# Designing a nanobody against a Morganella morganii helix-turn-helix regulator

The target was a helix-turn-helix transcriptional regulator from Morganella morganii, and the binder was a 124-residue nanobody (VHH).

Target sequence: MSLNQSDRMSLNKSAGALIRDLRKKKKISGEVLAGFVGVTQQQISRYERGETELTLGKLQEIAGFLGLSFWQFTDLLYSYHIKYINKK

Starting nanobody: QVQLQESGGGLVQAGGSLRLSCAASEHISSNYFMGWFRQAPGKEREFVAAIRLSSGITYYADSVKGRFTISRDNAKRTQYLQMSSLKPEDTAVYYCAAFVGPVSRSGSPLRLYWGQGTQVTVSS

Computed backbone of the complex, before any changes:
Amino acid sequence: MSLNQSDRMSLNKSAGALIRDLRKKKKISGEVLAGFVGVTQQQISRYERGETELTLGKLQEIAGFLGLSFWQFTDLLYSYHIKYINKK
Amino acid sequence: QVQLQESGGGLVQAGGSLRLSCAASEHISSNYFMGWFRQAPGKEREFVAAIRLSSGITYYADSVKGRFTISRDNAKRTQYLQMSSLKPEDTAVYYCAAFVGPVSRSGSPLRLYWGQGTQVTVSS
Repeated sequence: MSLNQSDRMSLNKSAGALIRDLRKKKKISGEVLAGFVGVTQQQISRYERGETELTLGKLQEIAGFLGLSFWQFTDLLYSYHIKYINKK
Repeated sequence: QVQLQESGGGLVQAGGSLRLSCAASEHISSNYFMGWFRQAPGKEREFVAAIRLSSGITYYADSVKGRFTISRDNAKRTQYLQMSSLKPEDTAVYYCAAFVGPVSRSGSPLRLYWGQGTQVTVSS
């Protein structure tokens, strides 16, 4: 069952915010993460602001650089997204 | 299946230097990273430095730029972290890390391998 566009945009923003929070907790700059992923720092910023959809493969790659398995990341994403929804 | 073994930790006075080493159990293909994270008691494990194996490009946390240098010896499957101008704030367990990315034809997920850690203690 697929999410509608509004739900996808909300989840995309939660994923971006989680990436940014995890990156900052580990003291990884946006520049360093961009270097790891092989994209520009601007592209990392777009991911973190939820302005570009992340494929499952890209999420898996980013989670790996943040020291998480894909499943650990999705576990945190679920919790993070619930907090986001409840604050609206 | 990469196993990582750190060495070179110890006790050092502020302003001193240490060189950490990390040996990998097998070849790590080009296009991967090796690096260092550290964890002080009660804190999150944080990034210190990394080197992209294919290009030799290095990356550093802001807190260590200019004081630490990461390098590798491809022939020995070993990476080094030269730490200089050490401060009490650098006290932590230092973990070697290997970022083993997808094999091009398999599409395997990125994997992060950790060593067991080596203690660095900087006294004032």

The site was mostly helical and spanned two stretches of the target, K25 to V37 and Q60 to G67. At the start, binder F33, F47, A50 and F99 lay against one or both of target F36 and F65. Binder E46, R52 and Y59 also met the first stretch, and P109 and L110 the second. Numbering is sequential along each chain and follows no antibody scheme.

Nothing was assayed: all structures and effects on binding were model predictions. Each round edited the parent, meaning the best design up to that point.

## Round 1: S106D/L112Y

The model said S106D/L112Y strengthened the interface, and this variant became the parent. In CDR3, L112 had only grazed target G64 and G67, whereas Y112 rested on G67 and hydrogen-bonded to the target F65 backbone, which a leucine side chain cannot do. Position 106 made no lasting contact either way, so tyrosine was the likelier contributor, though it was not tried alone. Binder R52 also gained a hydrogen bond to the target F36 backbone and binder K65 a salt bridge with target E31, while binder P109 left target Q60.

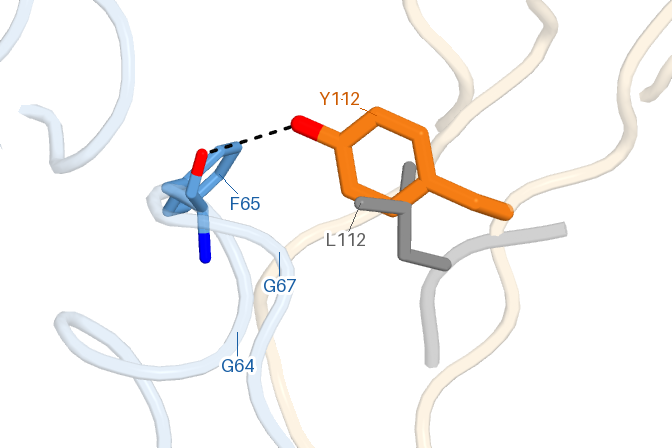
L112Y, with the old side chain in gray, the new one in orange and target G64, F65 and G67 in blue. Dashes in these pictures mark polar contacts in a single prediction; the text follows the consensus of the predictions, so the two can differ.

## Round 2: S108G

Carrying S108G, the nanobody was predicted to bind about as well as the parent, which was kept. This CDR3 serine had no stable contact, and glycine merely brushed target S69 and W71. A new backbone hydrogen bond between binder D106 and target W71 brought no evident benefit.

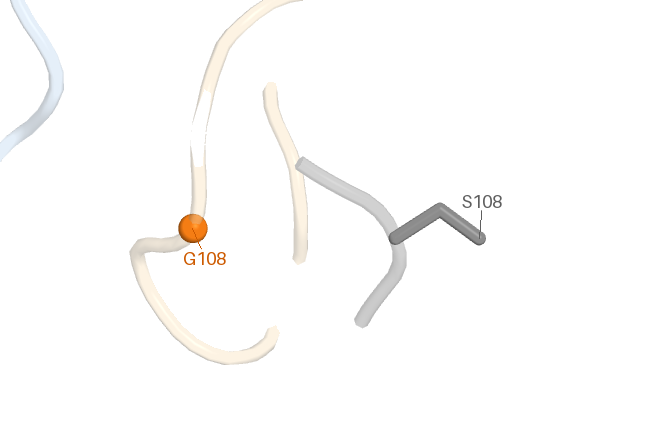
S108G, with the old binder laid onto the new pose and no target residue near enough to draw.

## Round 3: A50W/F99M

Given A50W/F99M, predicted binding dropped sharply. In the parent, A50 of CDR2 sat against target F36, and F99 of CDR3 against target F36 and F65. The variant could not be placed on the target with confidence. Tryptophan may have overfilled the space of a methyl group, or flexible methionine may have replaced a flat ring poorly.

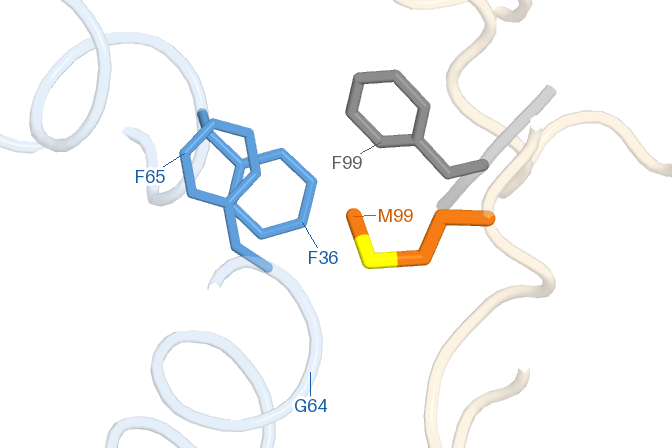
F99M beside target F36, G64 and F65.

## Round 4: F33L/F99L

If F33L/F99L went ahead, the parent was expected to remain the better binder by far. F33 of CDR1 and F99 had each touched both target F36 and F65, and with two leucines no reliable binding arrangement emerged. Leucine is hydrophobic too, so the loss suggested that ring size or shape mattered at one or both positions.

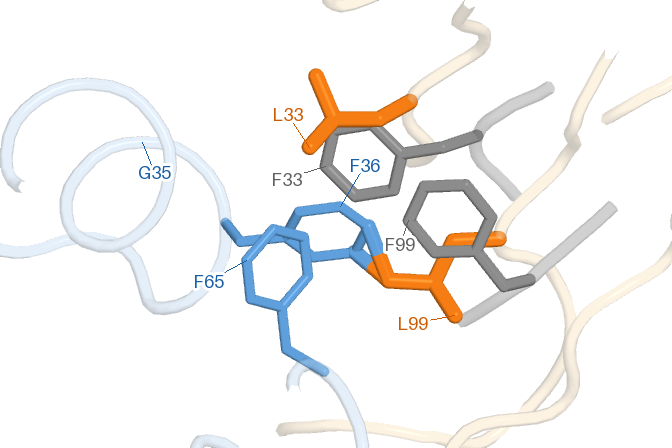
F33L and F99L beside target G35, F36 and F65.

## Round 5: A50I/Y59P

A50I/Y59P made a likely much poorer binder than the parent, by the model's estimate. Both edits fell in CDR2, where A50 had met target F36 and Y59 had covered target V32, G35 and F36. The variant's placement was uncertain. Branched isoleucine could have crowded target F36, while proline removed a broad ring and could have distorted the binder's backbone.

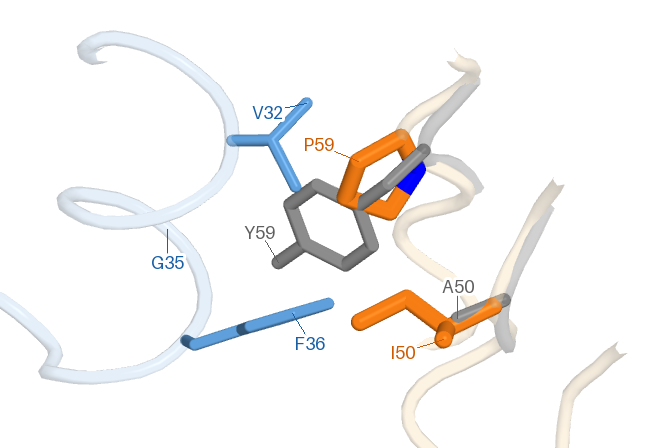
A50I and Y59P near target V32, G35 and F36, with the variant laid onto the earlier design's pose.

## Round 6: G101F

Introduced into the parent, G101F produced a large loss in predicted binding. This CDR3 glycine had lightly touched target E61 and F65, and the phenylalanine variant gave no trustworthy complex. The backbone probably ran too close to the target to accommodate a bulky side chain.

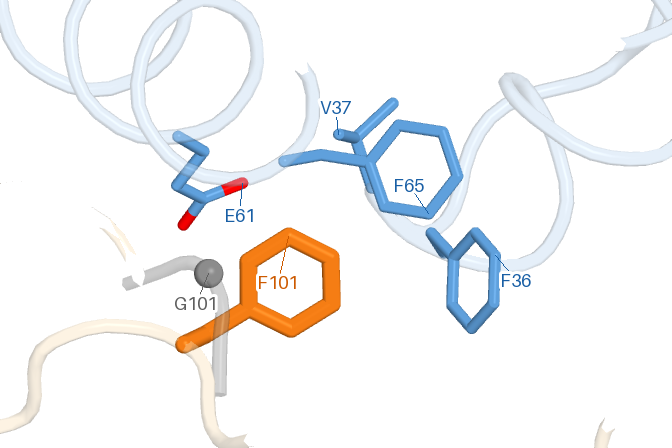
G101F beside target F36, V37, E61 and F65.

## Round 7: F33I/V103T

The model indicated that F33I/V103T greatly weakened the interface. Binder I33 kept target F36 but no longer reached F65, and in CDR3 the more polar T103 lost valine's contact with target Q60. The nanobody shifted, separating binder Y59, K65 and Y112 from target F36, E31 and G67, respectively. Either edit could have started that movement.

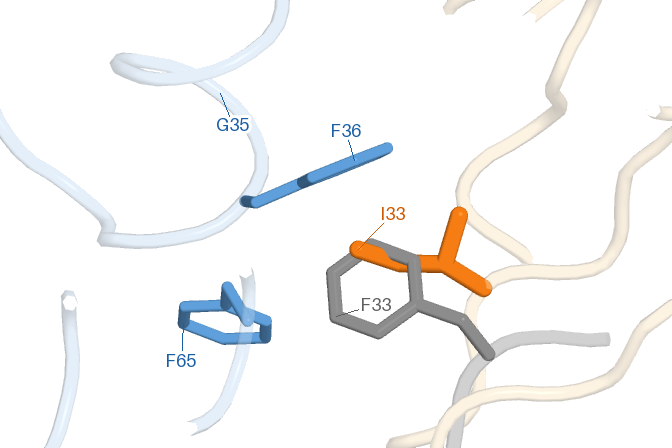
F33I beside target G35, F36 and F65.

## Round 8: V100N/L110F

Carrying V100N/L110F, the nanobody was predicted to be a stronger binder, and it became the parent. In CDR3, L110 had rested on target G64 alone, while F110 covered both G64 and F65. Position 100 skimmed target F65 before and after. The broader aromatic surface at 110 offered a plausible explanation, but the two edits were not separated.

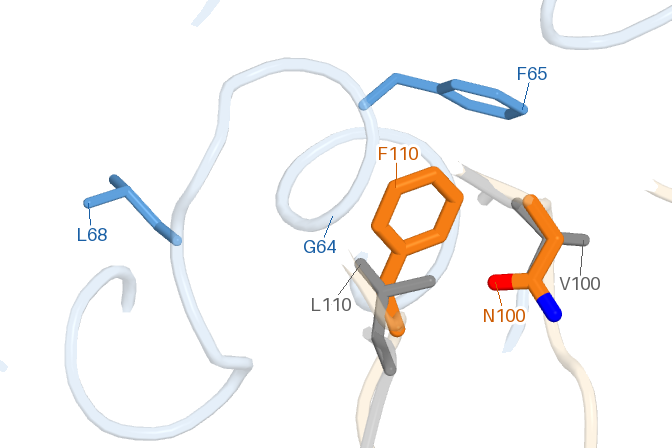
V100N and L110F beside target G64, F65 and L68.

## Round 9: A50R/F99W

With A50R/F99W, computed binding fell steeply. Both edits enlarged binder residues lying against target F36, with F99 also meeting target F65, and the model found no convincing fit. Arginine may have forced a long, charged chain into a tight nonpolar spot, and tryptophan may have been too wide despite being aromatic.

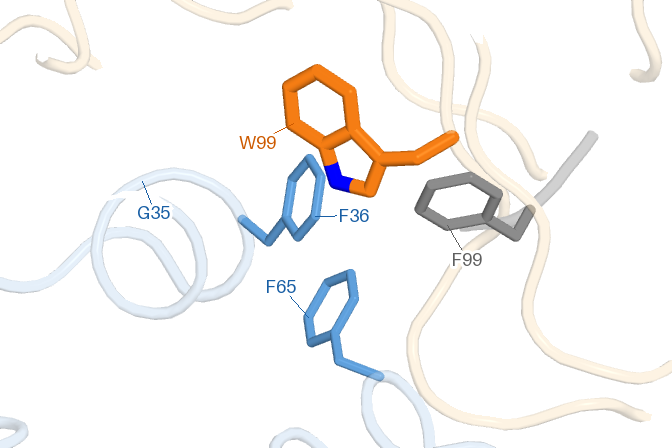
F99W beside target G35, F36 and F65.

## Round 10: P102R

With P102R in place, the parent was predicted to be outperformed, and the edit was carried forward. The CDR3 proline had made no persistent contact. Arginine lay along target E61, formed a salt bridge with it and hydrogen-bonded to the target V37 backbone. Its length and positively charged tip apparently suited this acidic spot, letting one side chain link both stretches of the site.

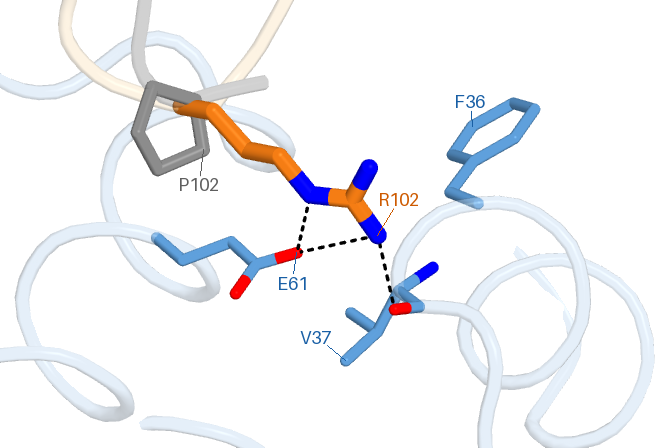
P102R beside target F36, V37 and E61.

## Round 11: G101M/F110Y

G101M/F110Y gave a design modelled as a far poorer binder than the parent. G101 had just skirted target Q60, E61, G64 and F65, whereas M101 pressed on F36, E61 and F65. Binder F110 had no settled contact in this parent, while Y110 met target G64 and F65 and hydrogen-bonded to the latter's backbone. Binder P109 gained target S69, but binder F33 lost target F65. The added contacts may thus have displaced a more valuable one.

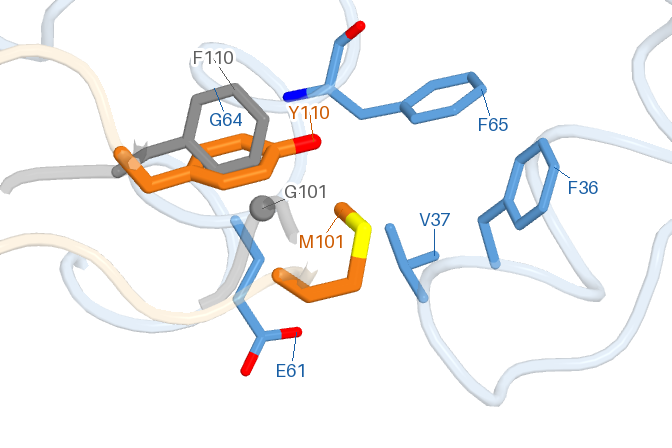
G101M and F110Y beside target F36, V37, E61, G64 and F65.

## Round 12: Y59M

Placed in the parent, Y59M caused a large computed loss in binding. Methionine touched target V32, G35 and F36, just as tyrosine had. However, binder F47 lost its backbone hydrogen bond with target K26 and binder Y112 left target G67, although binder E46 gained a salt bridge with target K27. A rigid ring lying over the helix at target G35 may have seated the nanobody better than a flexible chain did.

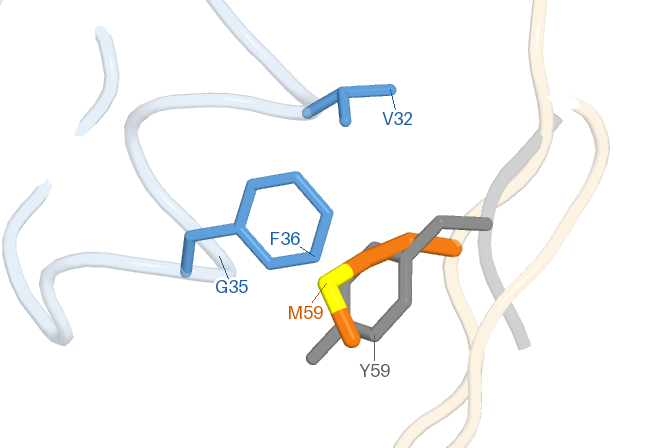
Y59M beside target V32, G35 and F36.

## Round 13: Y59F/G101S

According to the model, Y59F/G101S weakened the interface. Binder F59 retained target V32, G35 and F36, and S101 rested on target F65, which glycine had only brushed. Binder D106 gained a backbone hydrogen bond with target W71, and binder P109 reached target S69. These contacts did not explain the decline, which could have come from the missing hydroxyl at 59 or the added side chain at 101.

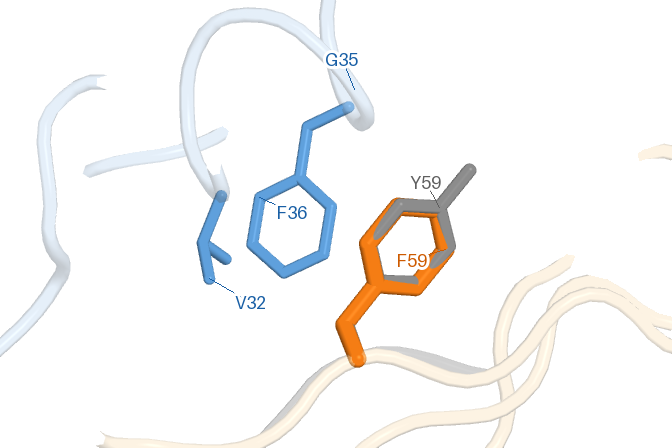
Y59F beside target V32, G35 and F36.

## Round 14: F33L

Carrying F33L, the nanobody was expected to bind much more weakly than the parent. Leucine still reached target F36 and F65, and the only contact lost was between binder Y112 and target G67. This single edit suggested that touching the two target rings was not enough, and that phenylalanine's flat face fitted them better.

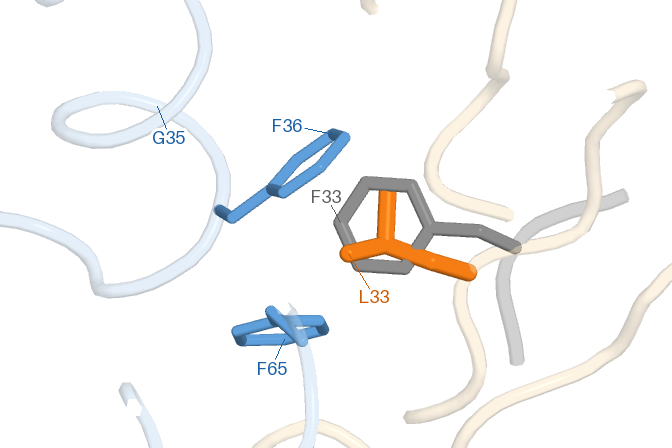
F33L beside target G35, F36 and F65.

## Round 15: F33N

Given F33N, modelled binding dropped a long way. Binder N33 held on to target F36 but lost F65, and the nanobody moved. In the framework, E46 left target K27, and F47 lost both target I28 and its backbone bond with target K26. Binder R52 picked up target G38. A small polar amide was probably a poor partner for two nonpolar rings.

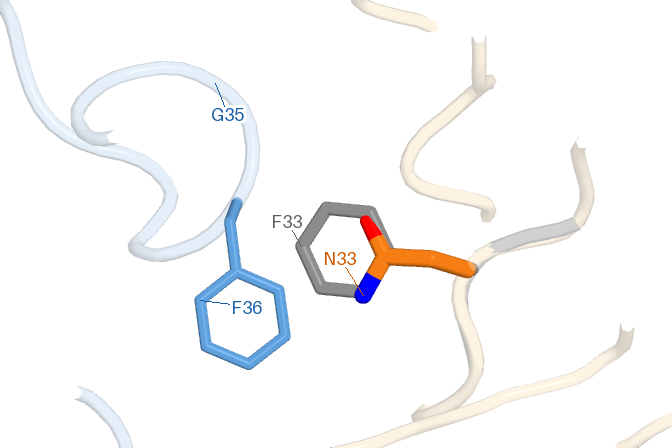
F33N near target G35 and F36, with the old binder laid onto the new pose.

## Round 16: G101F

If G101F went into the current parent, the unedited design was predicted to stay far ahead as a binder. This time the ring could be placed, lying against target E61 and F65 where glycine had made only glancing contact. Binder P109 gained target S69 while binder Y112 lost target G67, consistent with added bulk repositioning CDR3.

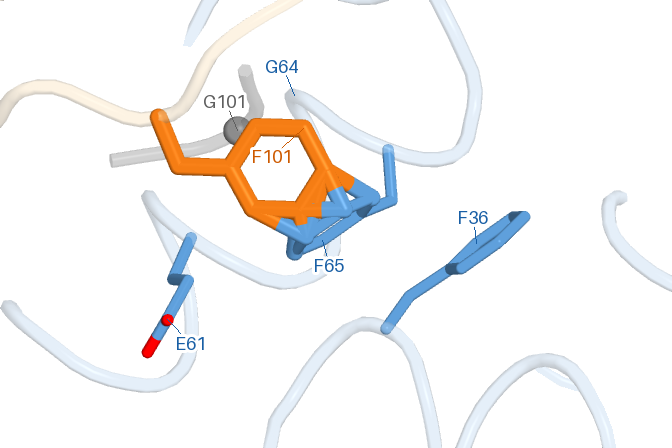
G101F beside target F36, E61, G64 and F65.

## Round 17: R52K/G101N

Introduced into the parent, R52K/G101N produced a predicted loss in binding. In CDR2, R52 had hydrogen-bonded to the backbone of target G35 and F36. Lysine kept the charge but held no contact, perhaps because it lacks arginine's forked set of hydrogen-bond donors. Binder N101 lay more firmly on target E61 and F65 than glycine had, binder D106 and P109 gained target W71 and S69, and binder Y112 lost target G67. Either edit could have been responsible.

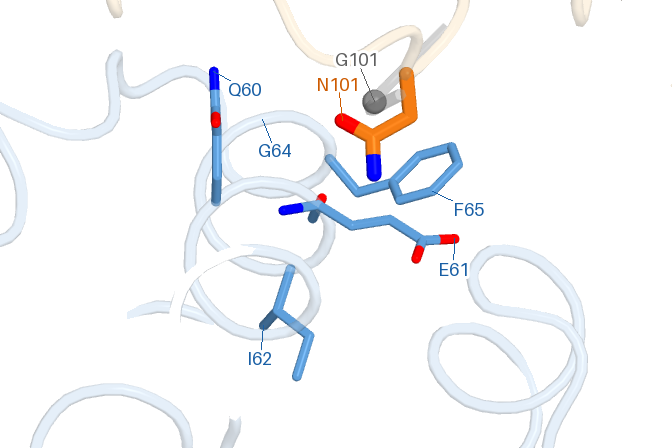
G101N beside target Q60, E61, I62, G64 and F65.

## The resulting design

The best design carried V100N/P102R/S106D/L110F/L112Y, all in CDR3, from rounds 1, 8 and 10. It was predicted to bind far better than the starting nanobody, and its interface was modelled with confidence.

Final nanobody: QVQLQESGGGLVQAGGSLRLSCAASEHISSNYFMGWFRQAPGKEREFVAAIRLSSGITYYADSVKGRFTISRDNAKRTQYLQMSSLKPEDTAVYYCAAFNGRVSRDGSPFRYYWGQGTQVTVSS

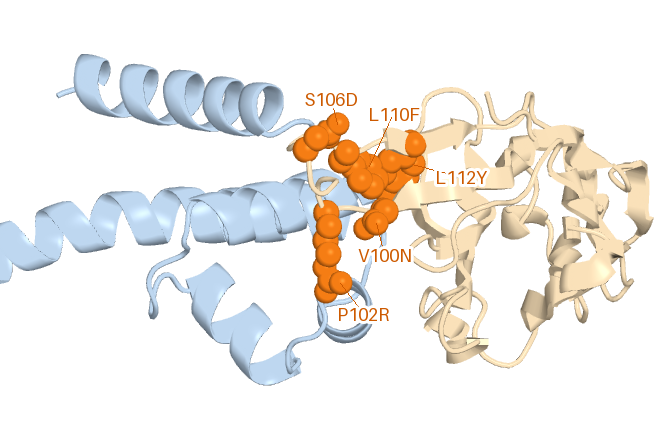
The whole final complex, with the target in pale blue, the binder in pale orange and side chains that differ from the start as orange spheres.

## What this target wants from a binder

The predictions favored an aromatic core: binder F33 and F99 against target F36 and F65, Y59 over target V32, G35 and F36, and a small A50 alongside. Single edits supported F33 and Y59, whereas A50 and F99 were only changed along with another residue.

Around that core, the favored designs used side chains able to reach the target's backbone and acidic groups. Binder R52 bonded to target G35 and F36, Y112 to target F65, and R102 to target V37 and E61, with P102R the one gain traceable to a single edit. Framework E46, F47 and K65 also contacted the target but were never edited. Binder N100, D106 and F110 were retained without firm contacts in the final complex.

The predictions argued against nonaromatic replacements at binder 33 and 59 and, less directly, against enlarging A50 or replacing R52 or F99. Position 101 was best left as glycine, since every variant with a side chain there fared worse, the bulkiest most of all, even when it added contacts.